Sequential mutants of a 68-residue minibinder against an LprI-like domain protein from Acinetobacter

The target is the lysozyme inhibitor LprI-like N-terminal domain-containing protein from Acinetobacter; the sequence used may be one domain of it. Nothing here is measured at the bench: the structures are predicted, and each effect is called from a structure prediction model's own rating of the interface.

Target sequence: MKKLLLLLCCTFSLGAYADVDCELKSKTPSDVATCFQKQSLNEVTQKYNQLLSKTKKEMPSDKFAATSLVNSQKSWLKYRDSYCETYSTYHQEINNHANCIVDLNNKRALQLQNDIDSF

Starting binder sequence: GESLRALRLRVWAAVHAAVERRGDVDLGPEELRRIRERVLKELIERRSRSSFSEIVERVIDEVLAELA

Here is the predicted structure of the unmutated complex.
Amino acid sequence: MKKLLLLLCCTFSLGAYADVDCELKSKTPSDVATCFQKQSLNEVTQKYNQLLSKTKKEMPSDKFAATSLVNSQKSWLKYRDSYCETYSTYHQEINNHANCIVDLNNKRALQLQNDIDSF
Amino acid sequence: GESLRALRLRVWAAVHAAVERRGDVDLGPEELRRIRERVLKELIERRSRSSFSEIVERVIDEVLAELA
């Protein structure tokens, strides 16, 4: 293993370790909700970009694979937003919309990780 | 099931609201963190028949008693 690969790995890990602790930094329910939504979406985006990069690297002659992933992510974002709006009509708890978004983001990140691991 | 991050968000909101409603308590960030982690642990372990709000209020009382 070259030192450069370790440095790149540490750089990505440092980004994850440097993530703000939403529970310590936040003063209001709105602040914590925004913080967790951003944090969970960042995780989805990182996994999506990783999978897209891996798809292009491992399947360079298959343009459908990369295009299909791009389209699936766009559709998933629309689904997430639409469903959590519907969820908010059924539930009146504090931060109910944010809880829905965070939960779906976490589940999507796991799904994308499973796909990454499938290579 | 509800993801851990979403559960942490619900616990945060409930604990801070309950402490604010009491009005006469001065709990610092570490004490608030201790309360949140105990509430979270009880919810995950599912040991109690108590409602979510009852667990929150009881854990606040327990931590306040430990500080006295």

The starting design lays its N-terminal loop and helix 1 along helical and loop segments of the target, with helix 2 adding a smaller contact. In the loop, the backbone of binder Gly1 hydrogen-bonds to target Lys107, and binder Ser3 hydrogen-bonds to target Asp103 and Asn106. On helix 1, binder Arg5 reaches target Phe36, Val102, Asn106 and Glu43, the last through a salt bridge. Binder Leu9 sits among target Val32, Ala33, Phe36, Ala98 and Asn99. Binder Trp12 covers target residues from Glu23 to Val32 and hydrogen-bonds to the backbone of Glu23. Binder Arg8 and, from helix 2, Arg36 both form salt bridges with target Glu23, while binder Glu37 places a like charge near it. This design is the first incumbent.

The first mutant carries R8N, on helix 1. The R8N variant shows poorer predicted binding than the incumbent, which stays. Arg8 forms a salt bridge with target Glu23; the model gives no reliable placement for Asn8, so its new contacts are unknown. A likely reason is that neutral asparagine cannot replace the arginine's charge pairing.

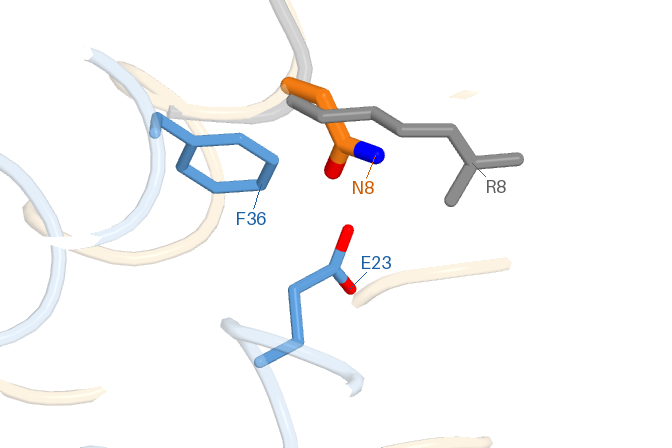
R8N modelled onto the earlier pose, near target Glu23 and Phe36, with the old side chain gray, the new one orange and the target blue. Each close-up shows one of several predicted models, with close polar atoms joined by dashes; the discussion ignores those that don't recur across predictions.

The next mutant joins a loop replacement to one on helix 1, S3T/L9Y. Incorporating S3T/L9Y is predicted to reduce affinity, and the incumbent is retained. Ser3 hydrogen-bonds to target Asp103 and Asn106, and Leu9 fills a largely nonpolar patch around Val32, Ala33 and Phe36. Neither new residue is placed reliably. Tyrosine's extra bulk and polar hydroxyl may suit that patch poorly, but the pair does not show which replacement matters.

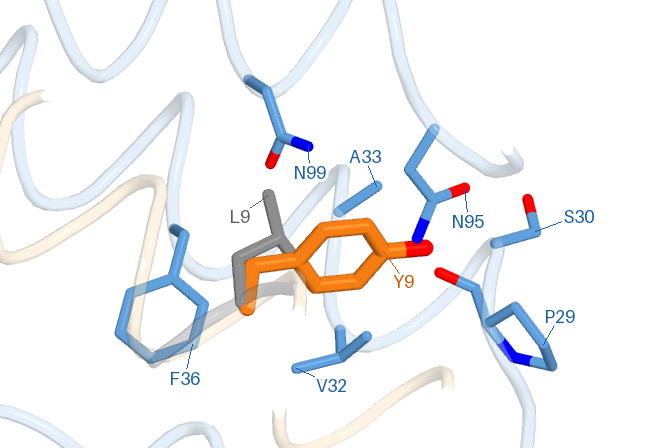
L9Y modelled onto the earlier pose, with target Pro29, Ser30, Val32, Ala33, Phe36, Asn95 and Asn99.

A13L follows, one position along helix 1 from Trp12. A13L and its consequence for complex formation with the target: a large predicted gain. The mutant becomes the incumbent. Ala13 only grazes target Ile94 and Asn95, whereas Leu13 rests against Pro29, Val32 and Asn95. Trp12 gives up its contact with Pro29 in exchange. The larger nonpolar side chain probably helps by covering surface that alanine leaves open.

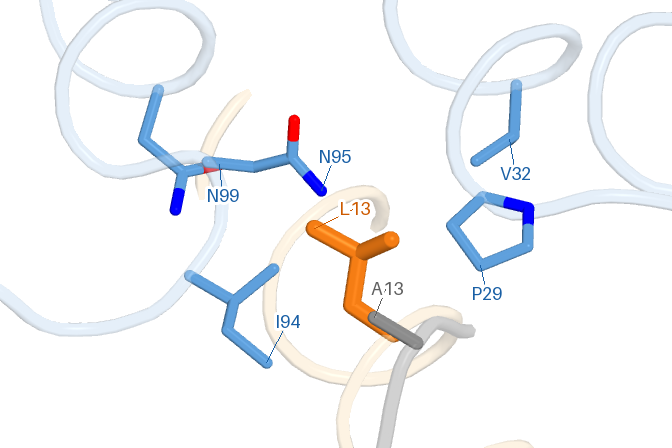
A13L, with target Pro29, Val32, Ile94, Asn95 and Asn99.

H16L lies one turn further along helix 1. When H16L is put into the binder, predicted affinity for the target falls sharply, and the A13L design remains the incumbent. His16 has no lasting contact with the target, while Leu16 gains one with Pro29. Elsewhere, binder Arg8 loses its packing against target Glu23. The added contact would suggest a benefit, so the contacts do not account for the size of the drop.

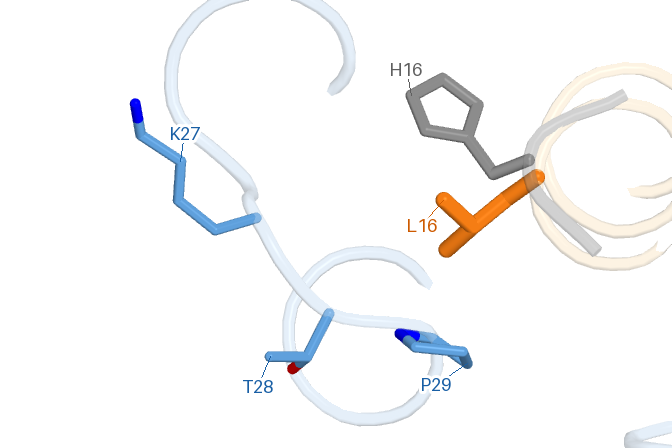
H16L, with target Lys27, Thr28 and Pro29.

G1Y/R10L pairs the first loop residue with a helix 1 position. Entry for the G1Y/R10L variant of this binder. Verdict: impaired binder, by prediction; the incumbent is kept. Tyr1 retains the backbone hydrogen bond to target Lys107. Arg10 lightly touches target Tyr87, Asn96 and Asn99, and Leu10 keeps only a faint contact with Asn99. Losing a charged, polar side chain beside these polar residues may contribute, though the two replacements are not separated.

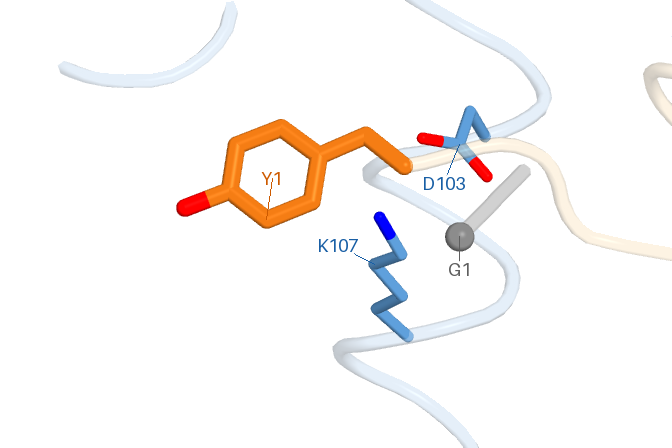
G1Y, with target Asp103 and Lys107.

G1Q/V15I changes the first loop residue and a helix 1 position. Variant G1Q/V15I, scored against the target: a predicted gain in affinity. It becomes the incumbent. Gln1 touches target Lys107 only lightly, without the backbone hydrogen bond that Gly1 makes, and residue 15 has no lasting target contact as either valine or isoleucine. Elsewhere, binder His16 now meets Pro29 and binder Arg36 packs against Glu23. The direct contacts do not explain the gain, and neither replacement can be credited alone.

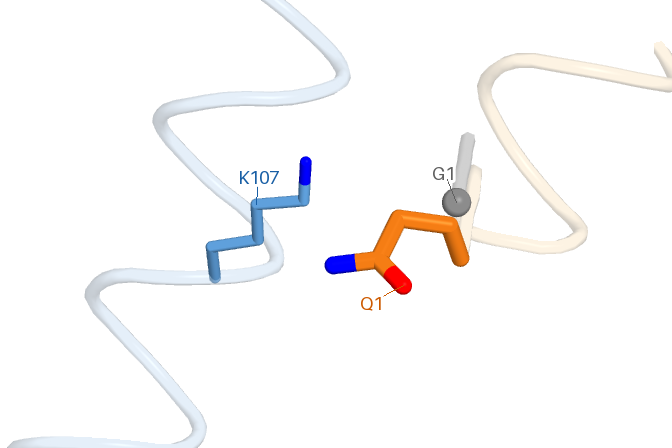
G1Q, with target Lys107.

R8D/R10E puts two acids in place of two arginines on helix 1. The R8D/R10E variant shows much poorer predicted binding, and the incumbent stands. Arg8 packs against target Glu23 and pairs with its charge; Arg10 lightly touches Asn99. Neither acid is placed reliably. An acid at position 8 would be expected to repel Glu23 rather than attract it, which fits the large loss, but the share due to position 10 is unknown.

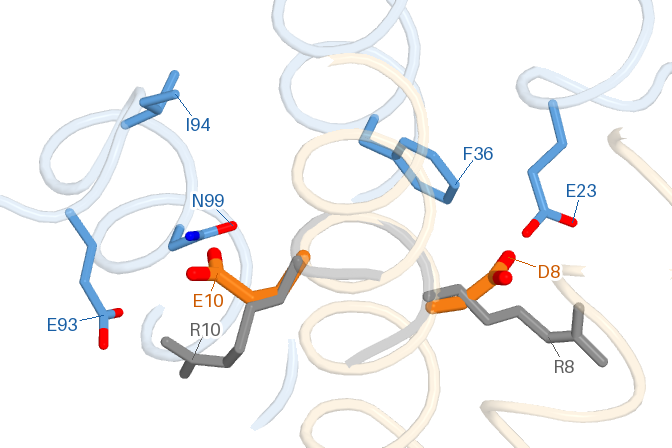
R8D/R10E modelled onto the earlier pose, with target Glu23, Phe36, Glu93, Ile94 and Asn99.

R8Q tests a neutral side chain at position 8 alone. Incorporating R8Q is predicted to reduce affinity, so the incumbent does not change. Gln8 leaves target Glu23 and settles against Phe36, and the salt bridge disappears. Binder Arg5 also loses its contact with Val102 and its hydrogen bond to Asn106, while Trp12 loses its hydrogen bond to the backbone of Glu23. Leu9 gains Ala33. As with asparagine, the missing positive charge is the likeliest cause.

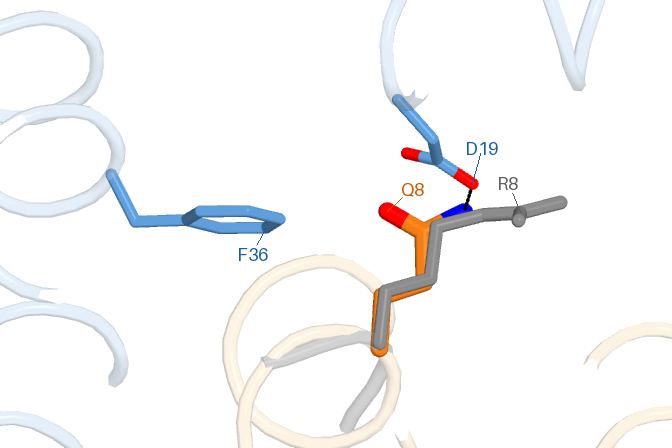
R8Q, with the old binder laid onto the new pose, beside target Asp19 and Phe36.

R5K/W12F alters two helix 1 residues. R5K/W12F and its consequence for complex formation with the target: a predicted loss. The incumbent remains. Lys5 keeps the salt bridge to target Glu43 and the contact with Asn106, but loses Arg5's hydrogen bonds and its packing on Phe36, Gln39, Ser40 and Val102. Phe12 keeps Glu23 and Val32 but drops Ser26, Lys27, Thr28 and the backbone hydrogen bond. Arg8 gains contacts with Asp19, while Arg36 loses its salt bridge with Glu23. Both smaller side chains reach less of the target, and their effects cannot be divided.

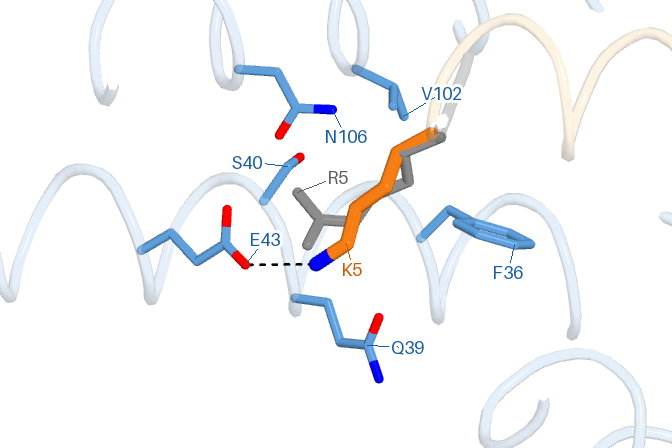
R5K, with target Phe36, Gln39, Ser40, Glu43, Val102 and Asn106.

L9Y/R36E combines a helix 1 replacement with one on helix 2. When L9Y/R36E is put into the binder, predicted affinity for the target falls sharply; the incumbent is unchanged. Leu9 lies against target Val32, Phe36, Ala98 and Asn99, and Arg36 forms a salt bridge with Glu23. Neither new residue has a dependable pose. Glu36 would bring negative charge towards a negative residue, a plausible part of the loss, although the pair leaves the contributions unresolved.

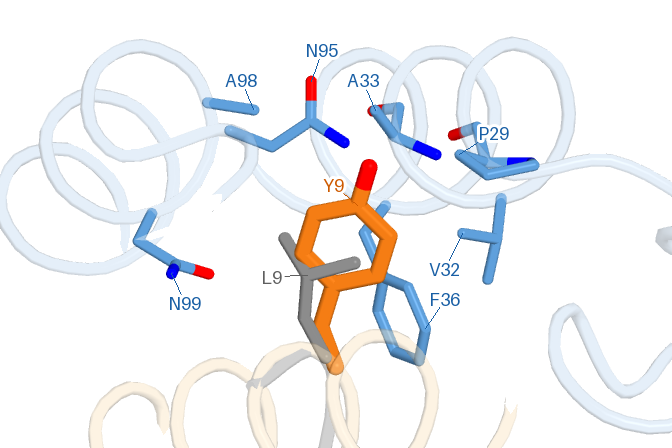
L9Y modelled onto the earlier pose, with target Pro29, Val32, Ala33, Phe36, Asn95, Ala98 and Asn99.

A17L enlarges a side chain further along helix 1. Entry for the A17L variant of this binder. Verdict: impaired binder, by prediction, and the incumbent holds its place. Ala17 makes no lasting contact with the target, and Leu17 achieves only a slight touch on Ile94. The extra nonpolar bulk finds little to cover here, but that alone does not explain why the prediction worsens.

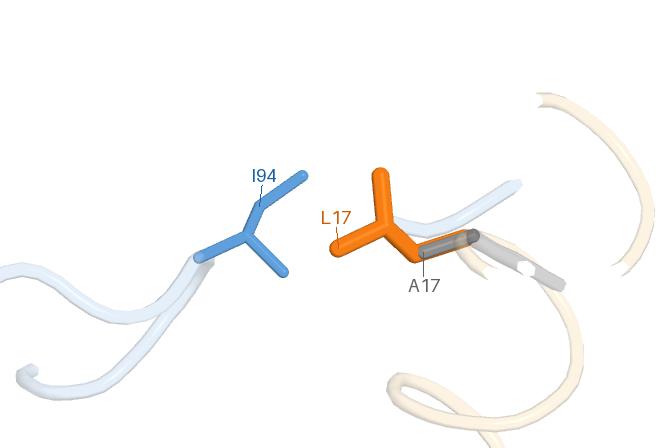
A17L, with target Ile94.

W12F isolates the aromatic replacement at position 12. Variant W12F, scored against the target: a large predicted loss in affinity. The incumbent stays. Phe12 still meets target Glu23 and Val32 and adds Pro29, but it loses Ser26, Lys27, Thr28 and the hydrogen bond to the backbone of Glu23. Binder Leu13 also loses Val32, while Leu9 gains Ala33. Phenylalanine is aromatic but smaller, and its side chain cannot make the lost hydrogen bond, which probably accounts for much of the fall.

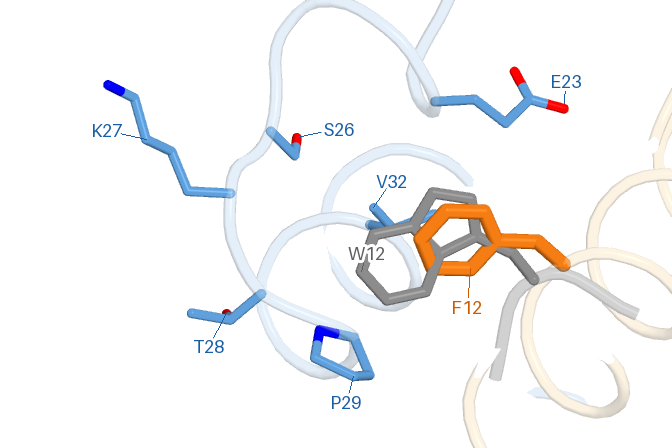
W12F, with target Glu23, Ser26, Lys27, Thr28, Pro29 and Val32.

R8Q/R10D returns to the two helix 1 arginines. The R8Q/R10D variant shows much poorer predicted binding than the incumbent, which is retained. The contacts at stake are Arg8's salt bridge with target Glu23 and Arg10's light touch on Asn99; the model places neither replacement with confidence. R8Q alone is also predicted to weaken binding, so loss of positive charge at position 8 is a reasonable partial explanation. The effect of Asp10 by itself remains untested.

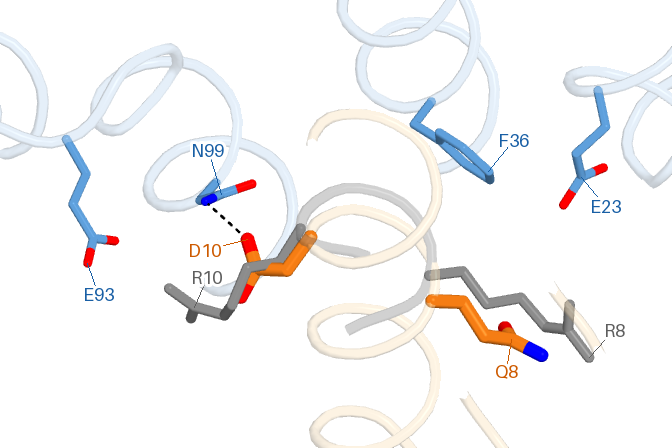
R8Q/R10D, with target Glu23, Phe36, Glu93 and Asn99.

W12Y places a different aromatic ring at position 12. Incorporating W12Y is predicted to reduce affinity by a large margin, leaving the incumbent in place. Trp12 spans target Glu23, Ser26, Lys27, Thr28 and Val32, with its side chain hydrogen-bonded to the backbone of Glu23. Tyr12 has no trustworthy pose, so which of these contacts survive is unclear. Tyrosine brings a polar group but is smaller than tryptophan, and reduced coverage is a likely reason.

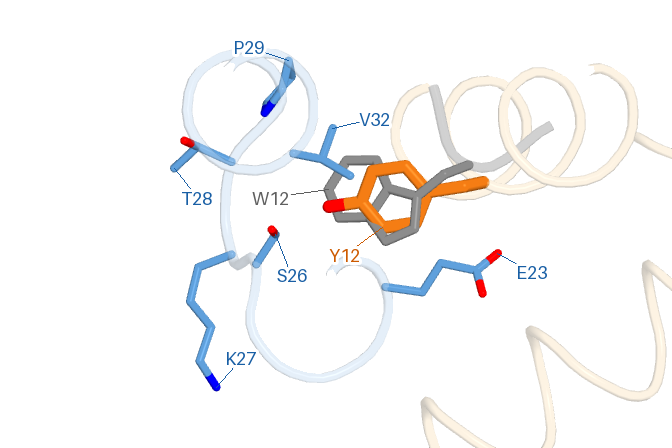
W12Y modelled onto the earlier pose, with target Glu23, Ser26, Lys27, Thr28, Pro29 and Val32.

R10I/W12F changes two positions on helix 1. R10I/W12F and its consequence for complex formation with the target: a large predicted loss. The incumbent is kept. Arg10 has only a light contact with target Asn99, whereas Trp12 makes the broad contact described above. Neither new side chain is confidently located. W12F alone gives a large predicted loss too, so the smaller ring probably matters here; what Ile10 adds cannot be told.

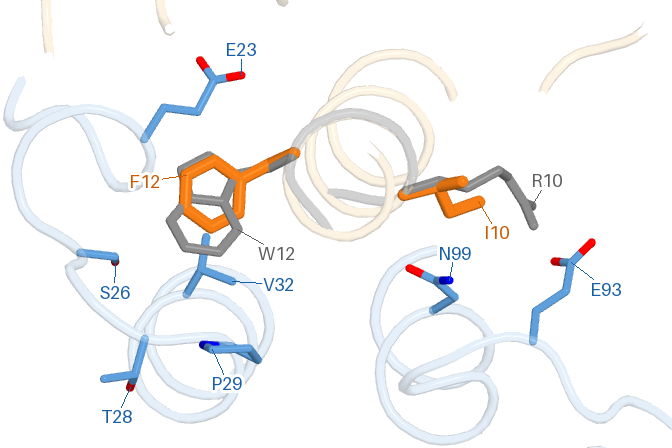
W12F/R10I modelled onto the earlier pose, with target Glu23, Ser26, Thr28, Pro29, Val32, Glu93 and Asn99.

R5P acts near the start of helix 1. When R5P is put into the binder, predicted affinity for the target rises, and the mutant becomes the incumbent. Pro5 keeps only the contact with target Asn106, giving up the salt bridge to Glu43, the hydrogen bonds and the wider packing of Arg5. Elsewhere, Arg8 gains a salt bridge with Asp21 and Leu9 gains Ala33, while Ser3 loses its hydrogen bond to Asn106 and Arg36 its salt bridge with Glu23. On balance, the contacts do not explain the improvement.

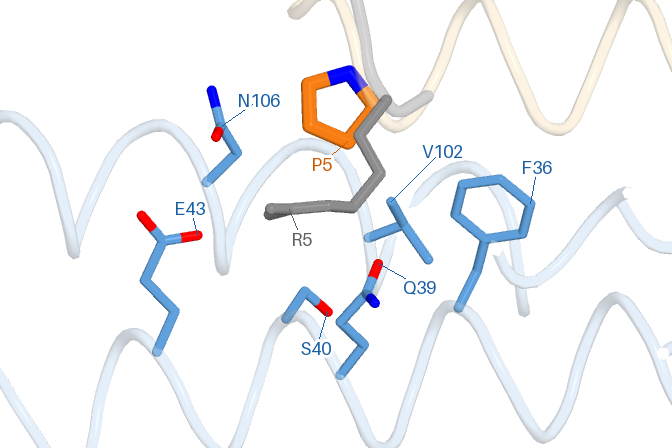
R5P, with target Phe36, Gln39, Ser40, Glu43, Val102 and Asn106.

H16L is tried again, now on the R5P background. Entry for the H16L variant of this binder. Verdict: strongly impaired binder, by prediction; the incumbent remains. His16 packs against target Pro29, whereas Leu16 only brushes Pro29 and Val32. Arg8 loses its salt bridges with Asp21 and Glu23, although Arg36 regains one with Glu23 and Trp12 adds Cys22 and Phe36. The weakened charge pairing at Arg8 may contribute to the loss.

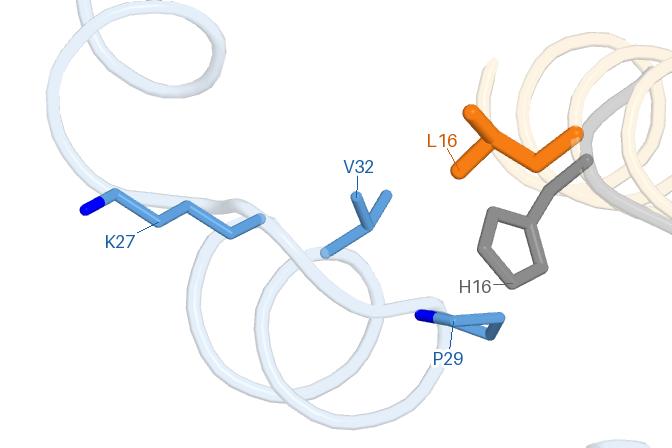
H16L, with target Lys27, Pro29 and Val32.

A6L enlarges a small side chain in the first part of helix 1. Variant A6L, scored against the target: a predicted loss in affinity. The incumbent is not replaced. Leu6 keeps Ala6's contacts with target Val102 and Asp103 and adds Asn99. However, the backbone of Gln1 loses its hydrogen bond to Lys107, and Ser3 loses both its backbone and side-chain hydrogen bonds to Asp103, keeping a new one to Asn106. The added bulk may disturb the neighbouring loop, costing more than it gains.

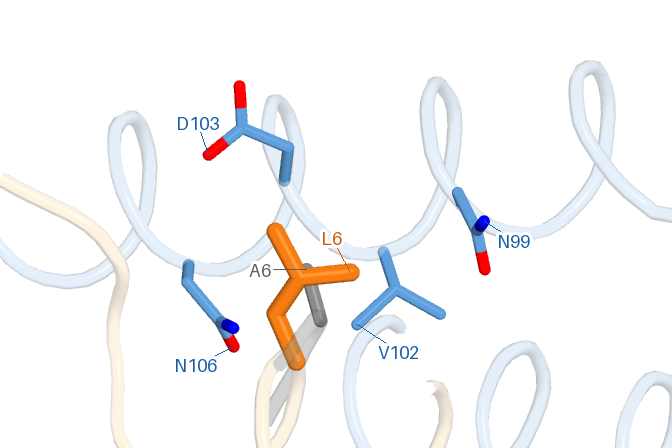
A6L, with target Asn99, Val102, Asp103 and Asn106.

S3T/L13S revisits one loop position and one on helix 1. The S3T/L13S variant shows better predicted binding and becomes the incumbent. Thr3 preserves both hydrogen bonds to target Asp103 and the contact with Asn106, and adds Lys107. Ser13 exchanges Leu13's contacts with Pro29, Val32 and Asn95 for packing on Ile94 and a hydrogen bond to Asn95. Elsewhere, Glu2 and the backbone of Arg10 gain hydrogen bonds to Asn99, while Arg8 loses its salt bridge with Asp21. A small polar side chain beside Asn95 may help, but the pair hides each replacement's share.

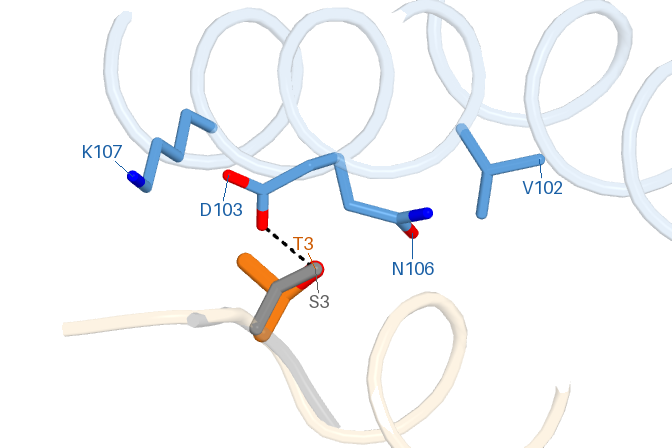
S3T, with target Val102, Asp103, Asn106 and Lys107.

This last incumbent is the best design overall, with a large predicted improvement over the start. It differs from the starting binder by G1Q, S3T, R5P, A13S and V15I.

Final binder sequence: QETLPALRLRVWSAIHAAVERRGDVDLGPEELRRIRERVLKELIERRSRSSFSEIVERVIDEVLAELA

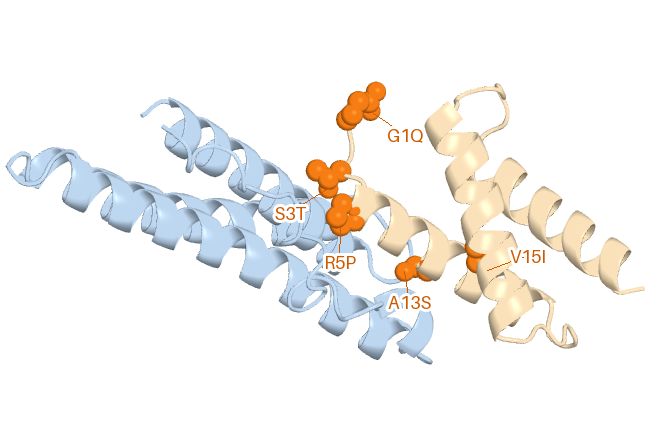
The whole final complex, with the target pale blue, the binder pale orange and the side chains that differ from the start shown as orange spheres.

What the predictions favor at this site is a binder whose helix 1 carries most of the interface. Position 12 calls for tryptophan: its broad contact from target Glu23 to Val32, with a hydrogen bond to the Glu23 backbone, is not matched by phenylalanine or tyrosine. Position 8 calls for a positive charge facing Glu23; both neutral replacements tried alone weaken the prediction. Arg36 supports the same acid from helix 2, though its only replacement, by glutamate, comes with L9Y. Leucine at position 9 suits the mostly nonpolar patch of Val32, Phe36 and Ala98, with the reservation that tyrosine there is never tested alone.

In the loop, a small hydroxyl side chain at position 3 suits Asp103; serine and threonine both make that hydrogen bond. Position 13 accepts more than one solution: leucine improves on alanine, and serine, arriving with S3T, accompanies a further gain. Proline at position 5 is favored over arginine despite making fewer contacts. Arginine at position 10 is best kept, since every mutant that loses it fares worse, but always alongside another replacement.

The predictions advise against acids facing Glu23, and against leucine at positions 6, 16 and 17. Added nonpolar bulk helps at position 13 but not at those three, so a new contact is not by itself a sign of a better binder.